# Substitutions in a nanobody against a Pseudomonas LuxR-related regulator

The target was a LuxR C-terminal-related transcriptional regulator from an unclassified Pseudomonas, possibly a single domain of it.

Target sequence: MEWHCRPSDPGLAGWAGKASVPCADSPSAALAQLSRRELSVLQMIARGLRNQDIAEHLHLSLHTVKSHAQRINVKLGVSSRVQAVVRAKELSLIG

Starting nanobody, the first parent sequence (both chains numbered sequentially): QVQLQESGGGLVQAGGSLRLSCAVSGSDFSNYSVGWYRQAPGKQREFVASIWYDGDTDYRDSVKGRFTISRDNAKNTVYLQMNSLKPEDTAVYYCNAKLIILGPTIEIYSYWGQGTQVTVSS

Computed backbone of the complex, before any changes:
């Protein structure tokens, strides 16, 4: 029960007023599939940070960052970091 | 102004236990994610454990099962319970608090404590 288009979700509240914010009844059901940690990792990947830097920025172990990156690829249906960023932009998960 | 104070360090024999505290003042702690890091002499600082604002935790592999991180939002404090301590756990332990704000562009605000020494004798 964690999919929301609710403005009360603090992790997504800043996105609810944006034209590109995905919703459950939109092509970006992918936002509902990504956890808040996964979205955080994806945003750092899109900024070009290496996994070691992402880990430090997000209070995560390097192992956990790699695990999240792999899950992101699976959920987005891609097989590489570059593909993940392109797909995420197509789905409006990142700006 | 957000300030962090670590406490609970000291000298302990191998196999012993310590509990570190990180008290956060100057802001409402409940939205912060907190990590513990450590640095031994001549080594790079390394991640130990974290607890996010929603209660999710993560650990460095070498401390899993021995260390437990927890938070008490009413006291604005994060705890690191360290059991089965080994000489290689000897380091200065630092807490770091981050406010992580998701949006189209992620924003992170970060604050460090001054550290507390942990020494594990063999």
């Amino acid at each position: 029960m964690e999919w929301h288009c609710r403005p009360s979700d603090p992790g997504l509240a800043g996105w609810a007023g944006k034209a590109s914010v995905p919703c459950a009844d939109s092509p970006s059901a992918a936002l509902a599939q990504l956890s808040r940690r996964e979205l955080s990792v994806l945003q750092m990947i899109a900024r070009g940070l290496r996994n070691q830097d992402i880990a430090e920025h997000l209070h995560l172990s390097l192992h956990t960052v790699k695990s999240h990156a792999q899950r992101i690829n699976v959920k987005l249906g891609v097989s590489s970091r570059v593909q993940a960023v392109v797909r995420a932009k197509e789905l409006s998960l990142i700006g | 102004q957000v300030q962090l104070q670590e406490s609970g360090g000291g000298l302990v024999q191998a196999g012993g236990s310590l509990r570190l505290s990180c008290a956060v003042s100057g802001s409402d702690f409940s939205n912060y994610s907190v990590g513990w890091y450590r640095q031994a002499p001549g080594k790079q600082r390394e991640f130990v454990a974290s607890i996010w604002y929603d209660g999710d935790t993560d650990y460095r592999d070498s401390v899993k099962g021995r260390f437990t991180i927890s938070r008490d939002n009413a006291k604005n404090t994060v705890y690191l319970q360290m059991n089965s301590l080994k000489p290689e756990d000897t380091a200065v332990y630092y807490c770091n608090a981050k406010l992580i704000i998701l949006g189209p562009t992620i924003e992170i605000y970060s604050y460090w404590g001054q550290g507390t020494q942990v020494t594990v004798s063999s």

Every structure and binding outcome here came from computation, not measurement.

Trial 1. For binding to the target, Asp56→Tyr with Pro104→Lys was predicted to be very harmful. In CDR2, Asp56 had lain against target Arg37, hydrogen-bonding through its backbone, while Pro104 in CDR3 had rested on target Trp15. The variant had no reliable bound structure, and neither substitution could be blamed individually.

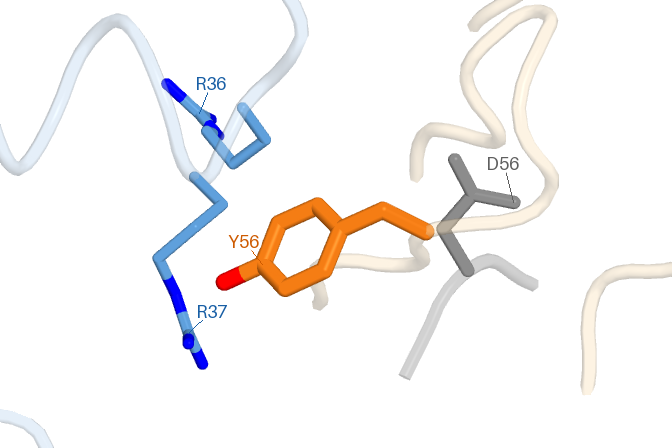
Asp56→Tyr near target Arg36 and Arg37, with the old side chain gray, the new one orange and target residues blue. Dashes in these pictures mark polar contacts in a single prediction; the discussion ignores those that don't recur across predictions.

Trial 2. Ser50→Ala with Tyr59→Leu, both in CDR2, likely made the binder much looser than the parent sequence. Ser50 had hydrogen-bonded to the backbone of target His59, whereas the binder's Tyr59 had only grazed target Ser61. No convincing complex emerged, perhaps because alanine lacks serine's hydroxyl, though the substitutions were not separated.

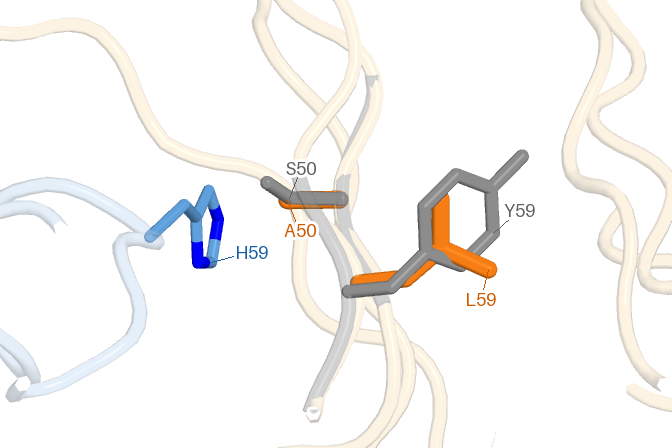
Ser50→Ala and Tyr59→Leu, overlaid on the parent pose beside target His59.

Trial 3. Predicted affinity after Trp52→Asp was greatly reduced. This CDR2 tryptophan had pressed against target Arg37, Leu58 and Leu60 and hydrogen-bonded to the Leu58 backbone. A small, charged aspartate presumably could not cover those leucines, and the binding pose became uncertain.

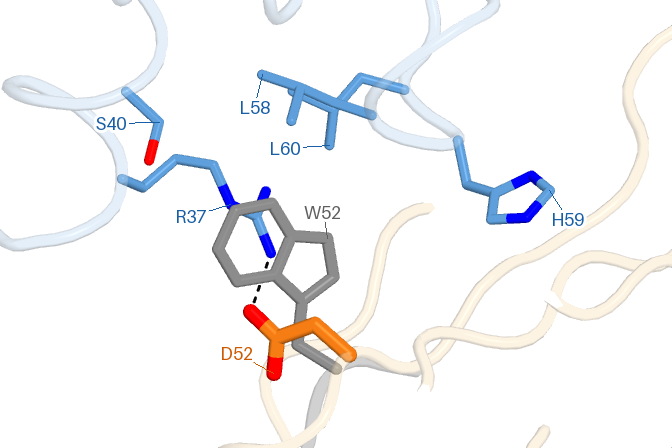
Trp52→Asp among target Arg37, Leu58 and Leu60.

Trial 4. With Gly35→Lys and Asp56→Thr introduced, computed affinity fell sharply. Gly35, in CDR1, had made a backbone hydrogen bond to target His59, and Asp56 had met target Arg37. The variant found no dependable placement. Lysine may have crowded the histidine, but threonine also removed a charge beside the arginine.

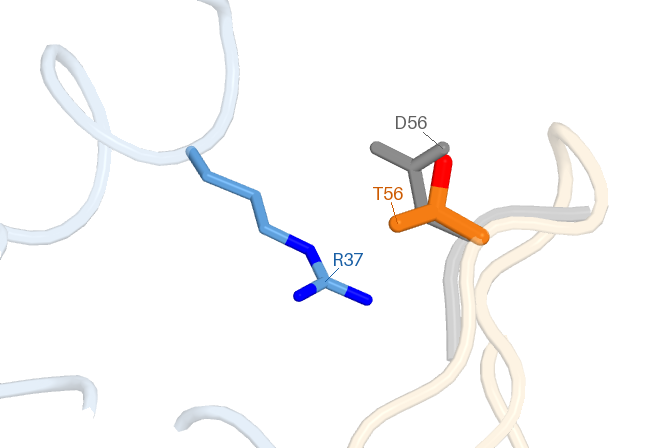
Asp56→Thr, overlaid on the parent pose beside target Arg37.

Trial 5. The modelled affinity of the Trp52→Glu, Asp58→His variant came out far behind that of the parent sequence. Besides losing the tryptophan's broad surface, it gave up a CDR2 aspartate that had hydrogen-bonded to target Ser61 and Thr64. Either loss might explain why no credible complex remained.

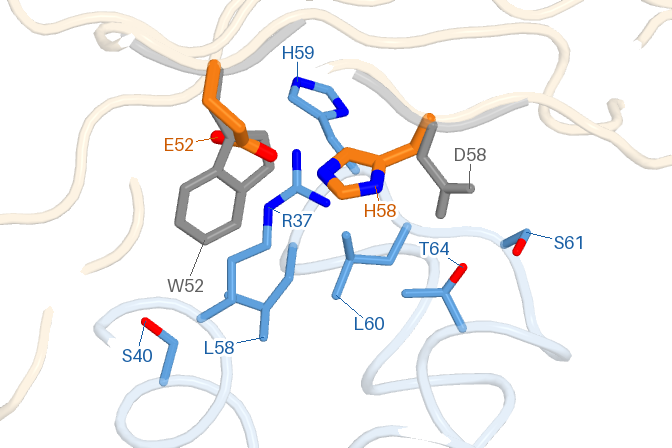
Trp52→Glu and Asp58→His, overlaid on the parent pose near target Leu58, Ser61 and Thr64.

Trial 6. Set against the parent sequence, the Gly35→Gln, Ile108→Arg variant showed far inferior predicted binding. Ile108, in CDR3, had leaned on target Met44 and His57. The pair put charge at that largely nonpolar contact and bulk beside target His59, and the pose was no longer trustworthy.

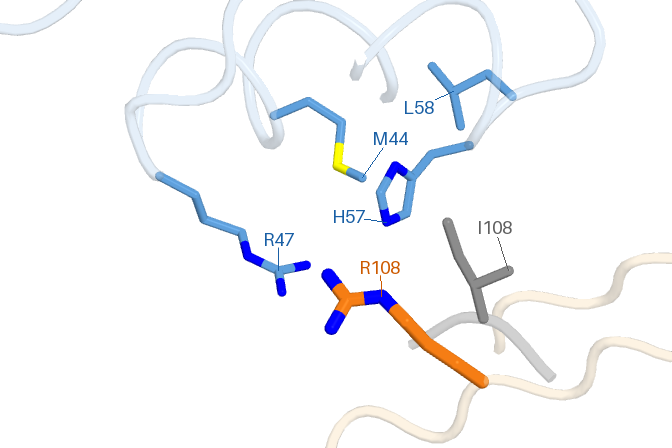
Ile108→Arg, overlaid on the parent pose near target Met44 and His57.

Trial 7. Asp56→Glu with Lys98→Leu was predicted to benefit binding. The longer Glu56 formed a salt bridge with target Arg37. In CDR3, Lys98 had hydrogen-bonded to the backbone of target Glu56 and His57, whereas leucine lay against target Leu58 and His59. Binder Leu102 also gained contact with target Leu39, while Gly35 lost its hydrogen bond. Either substitution could have supplied the gain, and both entered the parent sequence.

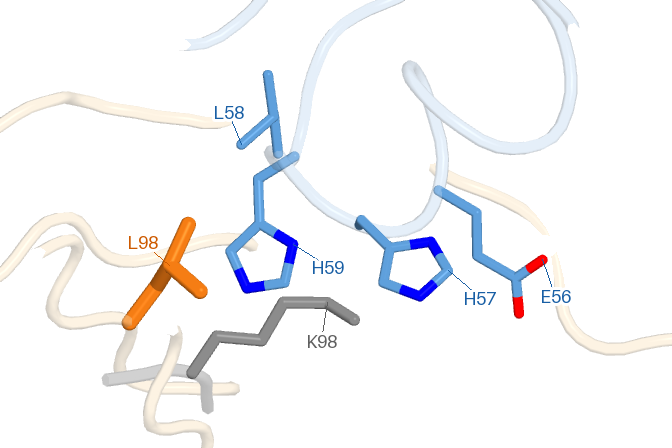
Lys98→Leu beside target His57, Leu58 and His59.

Trial 8. Gly103→Met likely made the binder looser. This CDR3 glycine had made a backbone hydrogen bond to target Gln43, which methionine merely brushed. The loop probably needed glycine's conformational freedom to present that bond.

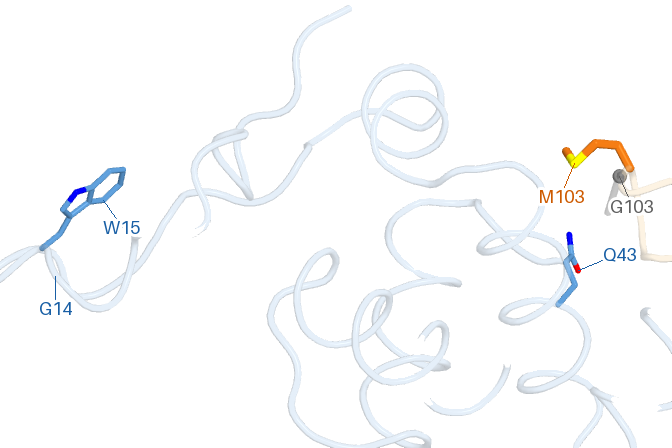
Gly103→Met near target Trp15 and Gln43.

Trial 9. Expected affinity after Leu102→Met with Pro104→Ser was much reduced. Leu102 had nestled among target Leu12, Trp15, Arg36, Leu39 and Ser40, its backbone bonded to that of target Gly11. Pro104 had also touched that tryptophan. Two more flexible residues may have unsettled this part of CDR3, since no reliable pose was found.

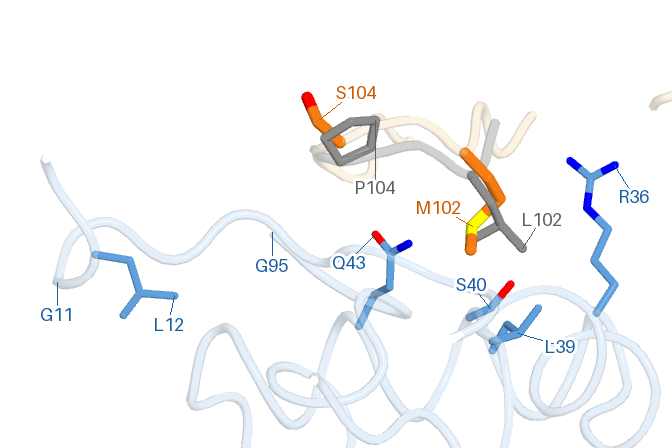
Leu102→Met and Pro104→Ser near target Leu12, Leu39 and Gln43.

Trial 10. With Asp58→Pro introduced, predicted affinity fell steeply. Proline could not replace the aspartate's hydrogen bonds to target Ser61 and Thr64, and may also have distorted the binder's backbone. The complex could not be modelled with confidence.

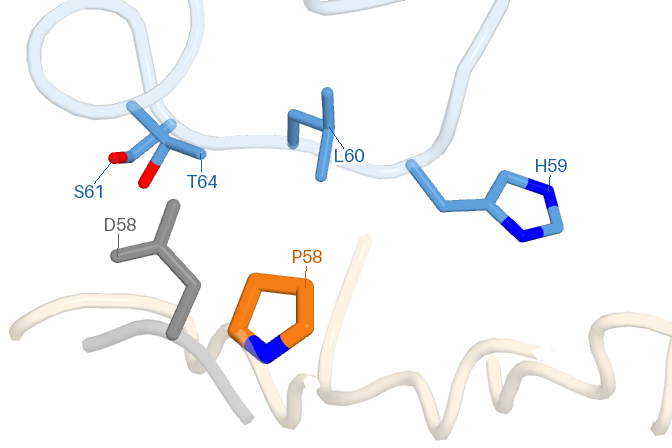
Asp58→Pro beside target Ser61 and Thr64.

Trial 11. In computed affinity, the Pro104→Val, Ile108→Val variant came out far behind the parent sequence. The binder shifted on the target. Val104 lost proline's contact with target Trp15 and only skimmed target Gln43, Ile94 and Gly95. The shorter Val108 scarcely reached target Met44, so staying hydrophobic was apparently not enough for this pair.

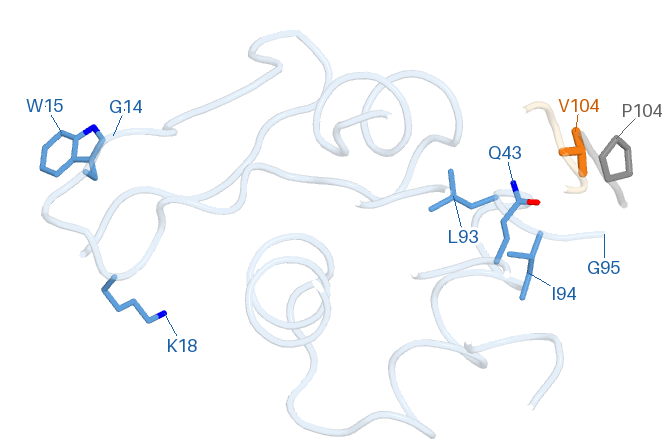
Pro104→Val near target Trp15, Gln43, Ile94 and Gly95.

Trial 12. The Asn31→Leu, Gly103→Asp variant was far inferior to the parent sequence in predicted binding. Asn31, in CDR1, had only grazed target Pro10, and neither new residue held a lasting contact. The backbone bond to target Gln43 vanished, as did Leu102's contact with target Leu39, although Asp58 gained one with target Ser61. Trial 8 made the glycine the likelier cause.

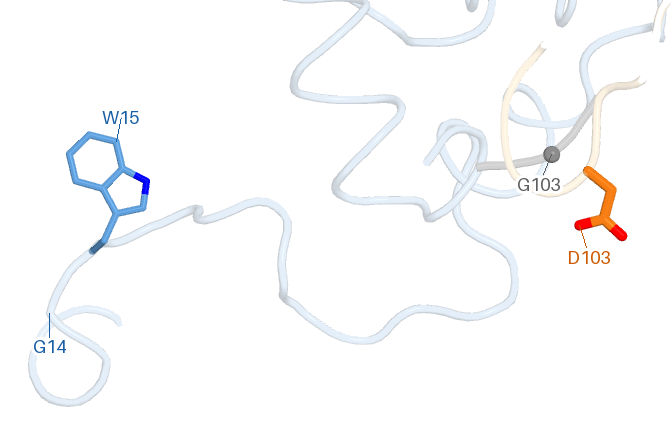
Gly103→Asp near target Gly14 and Trp15.

Trial 13. For binding, Glu56→Asp with Ile106→Val was computed to be very harmful. It shortened both the salt-bridge partner of target Arg37 and a CDR3 side chain lying on target Ser40, Gln43 and Met44. No convincing pose survived. Because the starting nanobody had tolerated Asp56, suspicion fell on the valine.

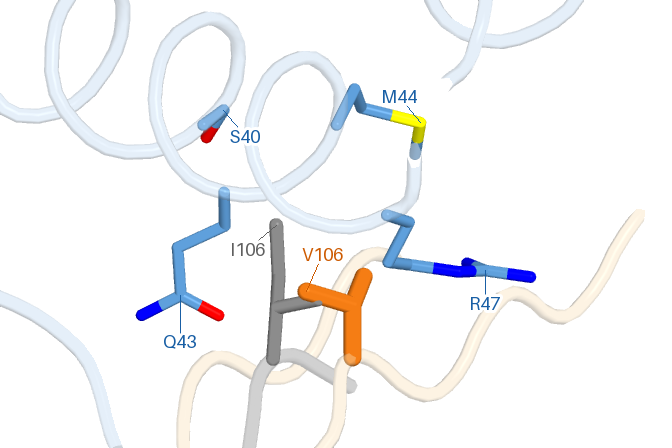
Ile106→Val against target Ser40, Gln43 and Met44.

Trial 14. Asp58→Thr with Ile106→Val likely made a much looser binder. Threonine removed the carboxylate facing target Ser61 and Thr64, valine again trimmed the side chain facing target Met44, and the placement became uncertain. Since Asp58 had already proved sensitive, this did not settle the valine's role.

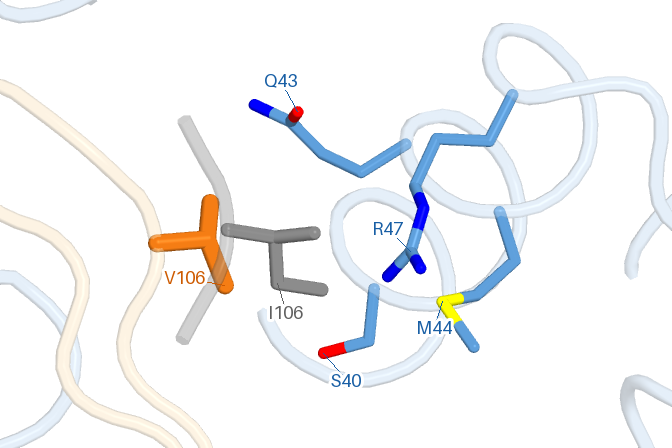
Ile106→Val, overlaid on the parent pose near target Ser40, Gln43 and Met44.

Trial 15. Modelled affinity after Leu102→Ile was drastically reduced. Moving one methyl group left no dependable complex. The site formed by target Leu12, Trp15 and Leu39 seemed to require leucine's shape, as isoleucine is similarly hydrophobic but branches closer to the backbone.

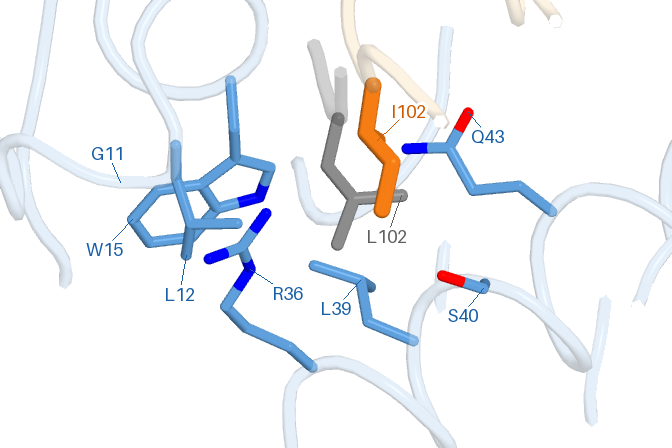
Leu102→Ile among target Leu12, Trp15 and Leu39.

Trial 16. With Gly35→Ser introduced, expected affinity plunged. The glycine had made only marginal contact with target His59 in this parent sequence, so lost contacts did not explain the absence of a credible pose. There may simply have been no room for a side chain, consistent with the lysine and glutamine variants.

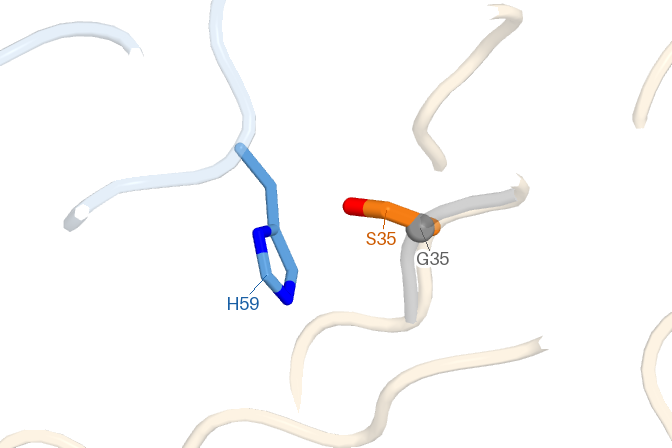
Gly35→Ser, overlaid on the parent pose beside target His59.

Trial 17. The predicted affinity of the Glu56→Tyr variant came out ahead. Tyrosine gave up the salt bridge but still lay against target Arg37 and now reached target Thr64, so its broader surface apparently outweighed the charge. This pointed to Pro104→Lys as the problem in trial 1, although the background differed. Tyr56 joined the parent sequence.

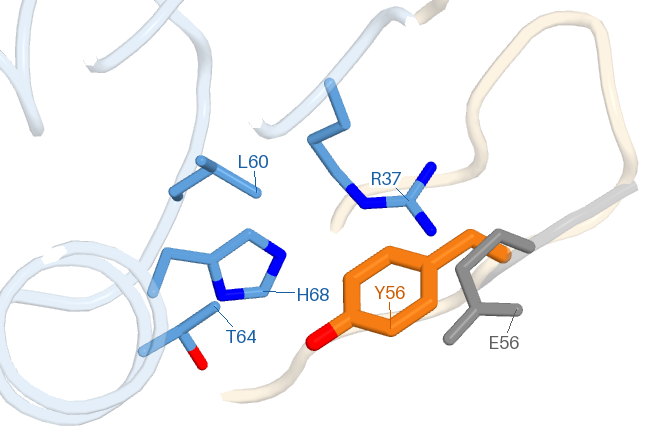
Glu56→Tyr near target Arg37, Leu60 and Thr64.

Trial 18. Compared with the parent sequence, the Asn96→Ser, Leu98→Ala variant showed superior modelled binding. In CDR3, Ser96 lost asparagine's packing against target His59 but kept a hydrogen bond to it and added another through the backbone. Ala98 made only faint contact with target His57 and His59. Tyr56 moved from target Thr64 to Leu60, and Leu102 lost contact with target Arg36. Smaller residues may together have let the histidine settle better, and both were carried forward.

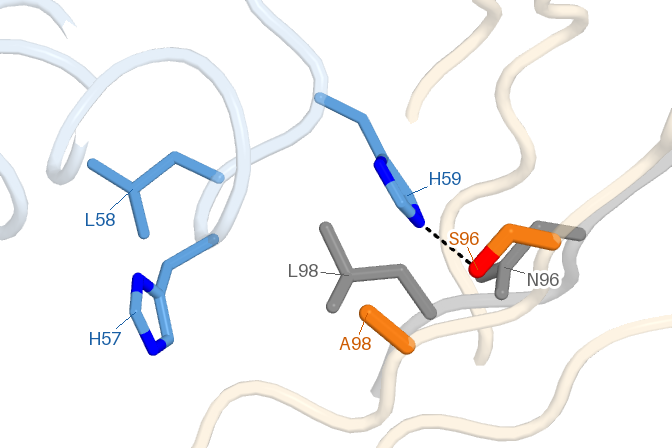
Asn96→Ser and Leu98→Ala beside target His57, Leu58 and His59.

Trial 19. Gly35→Phe with Tyr56→Trp was predicted to harm binding severely. It placed a ring beside target His59 and enlarged the one resting on target Arg37 and Leu60, leaving no reliable pose. Trial 16 suggested that the phenylalanine could suffice to explain this, so the merit of Trp56 remained unknown.

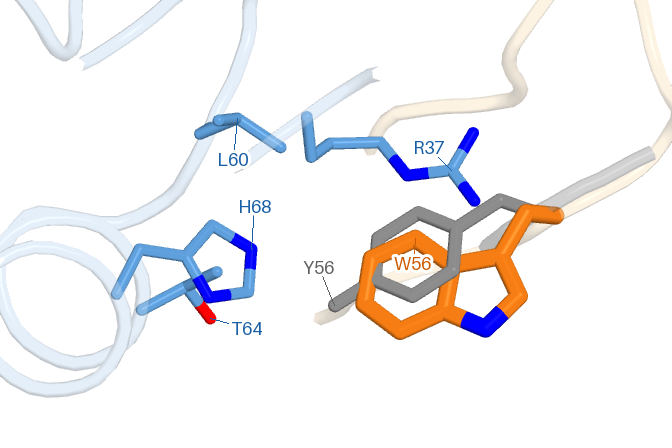
Tyr56→Trp, overlaid on the parent pose near target Arg37 and Leu60.

The best design was that of trial 18, carrying Asp56→Tyr, Asn96→Ser and Lys98→Ala. It had a confidently modelled interface and was predicted to bind far better than the starting nanobody.

Final sequence: QVQLQESGGGLVQAGGSLRLSCAVSGSDFSNYSVGWYRQAPGKQREFVASIWYDGYTDYRDSVKGRFTISRDNAKNTVYLQMNSLKPEDTAVYYCSAALIILGPTIEIYSYWGQGTQVTVSS

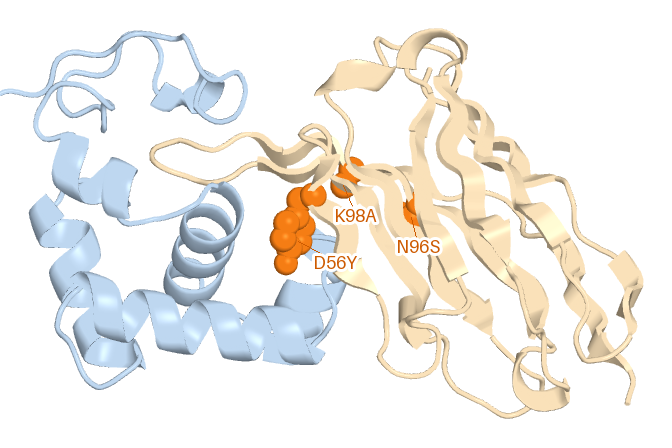
The final complex, with the target pale blue, the binder pale orange and side chains that differ from the start as orange spheres.

The predictions favored a close, polar fit around target His59, with hydrogen bonds from binder Tyr37, Ser50 and Ser96, packing from Phe47, a small residue at 98 alongside Ser96, and no side chain at 35. In CDR2 they favored aromatic surface, with Trp52 and Tyr56 covering target Arg37 and Leu60, and an aspartate at 58 to bond with target Ser61 and Thr64.

In CDR3 they favored precise shape: leucine at 102 against target Leu12, Trp15 and Leu39, and glycine at 103 for the backbone bond to target Gln43. They also supported keeping Pro104 on target Trp15, and Ile106 and Ile108 on target Met44, although those three were only changed in pairs of substitutions. The clearest things to avoid were a side chain at 35 or 103, an acid at 52, proline at 58, and even a conservative replacement of Leu102.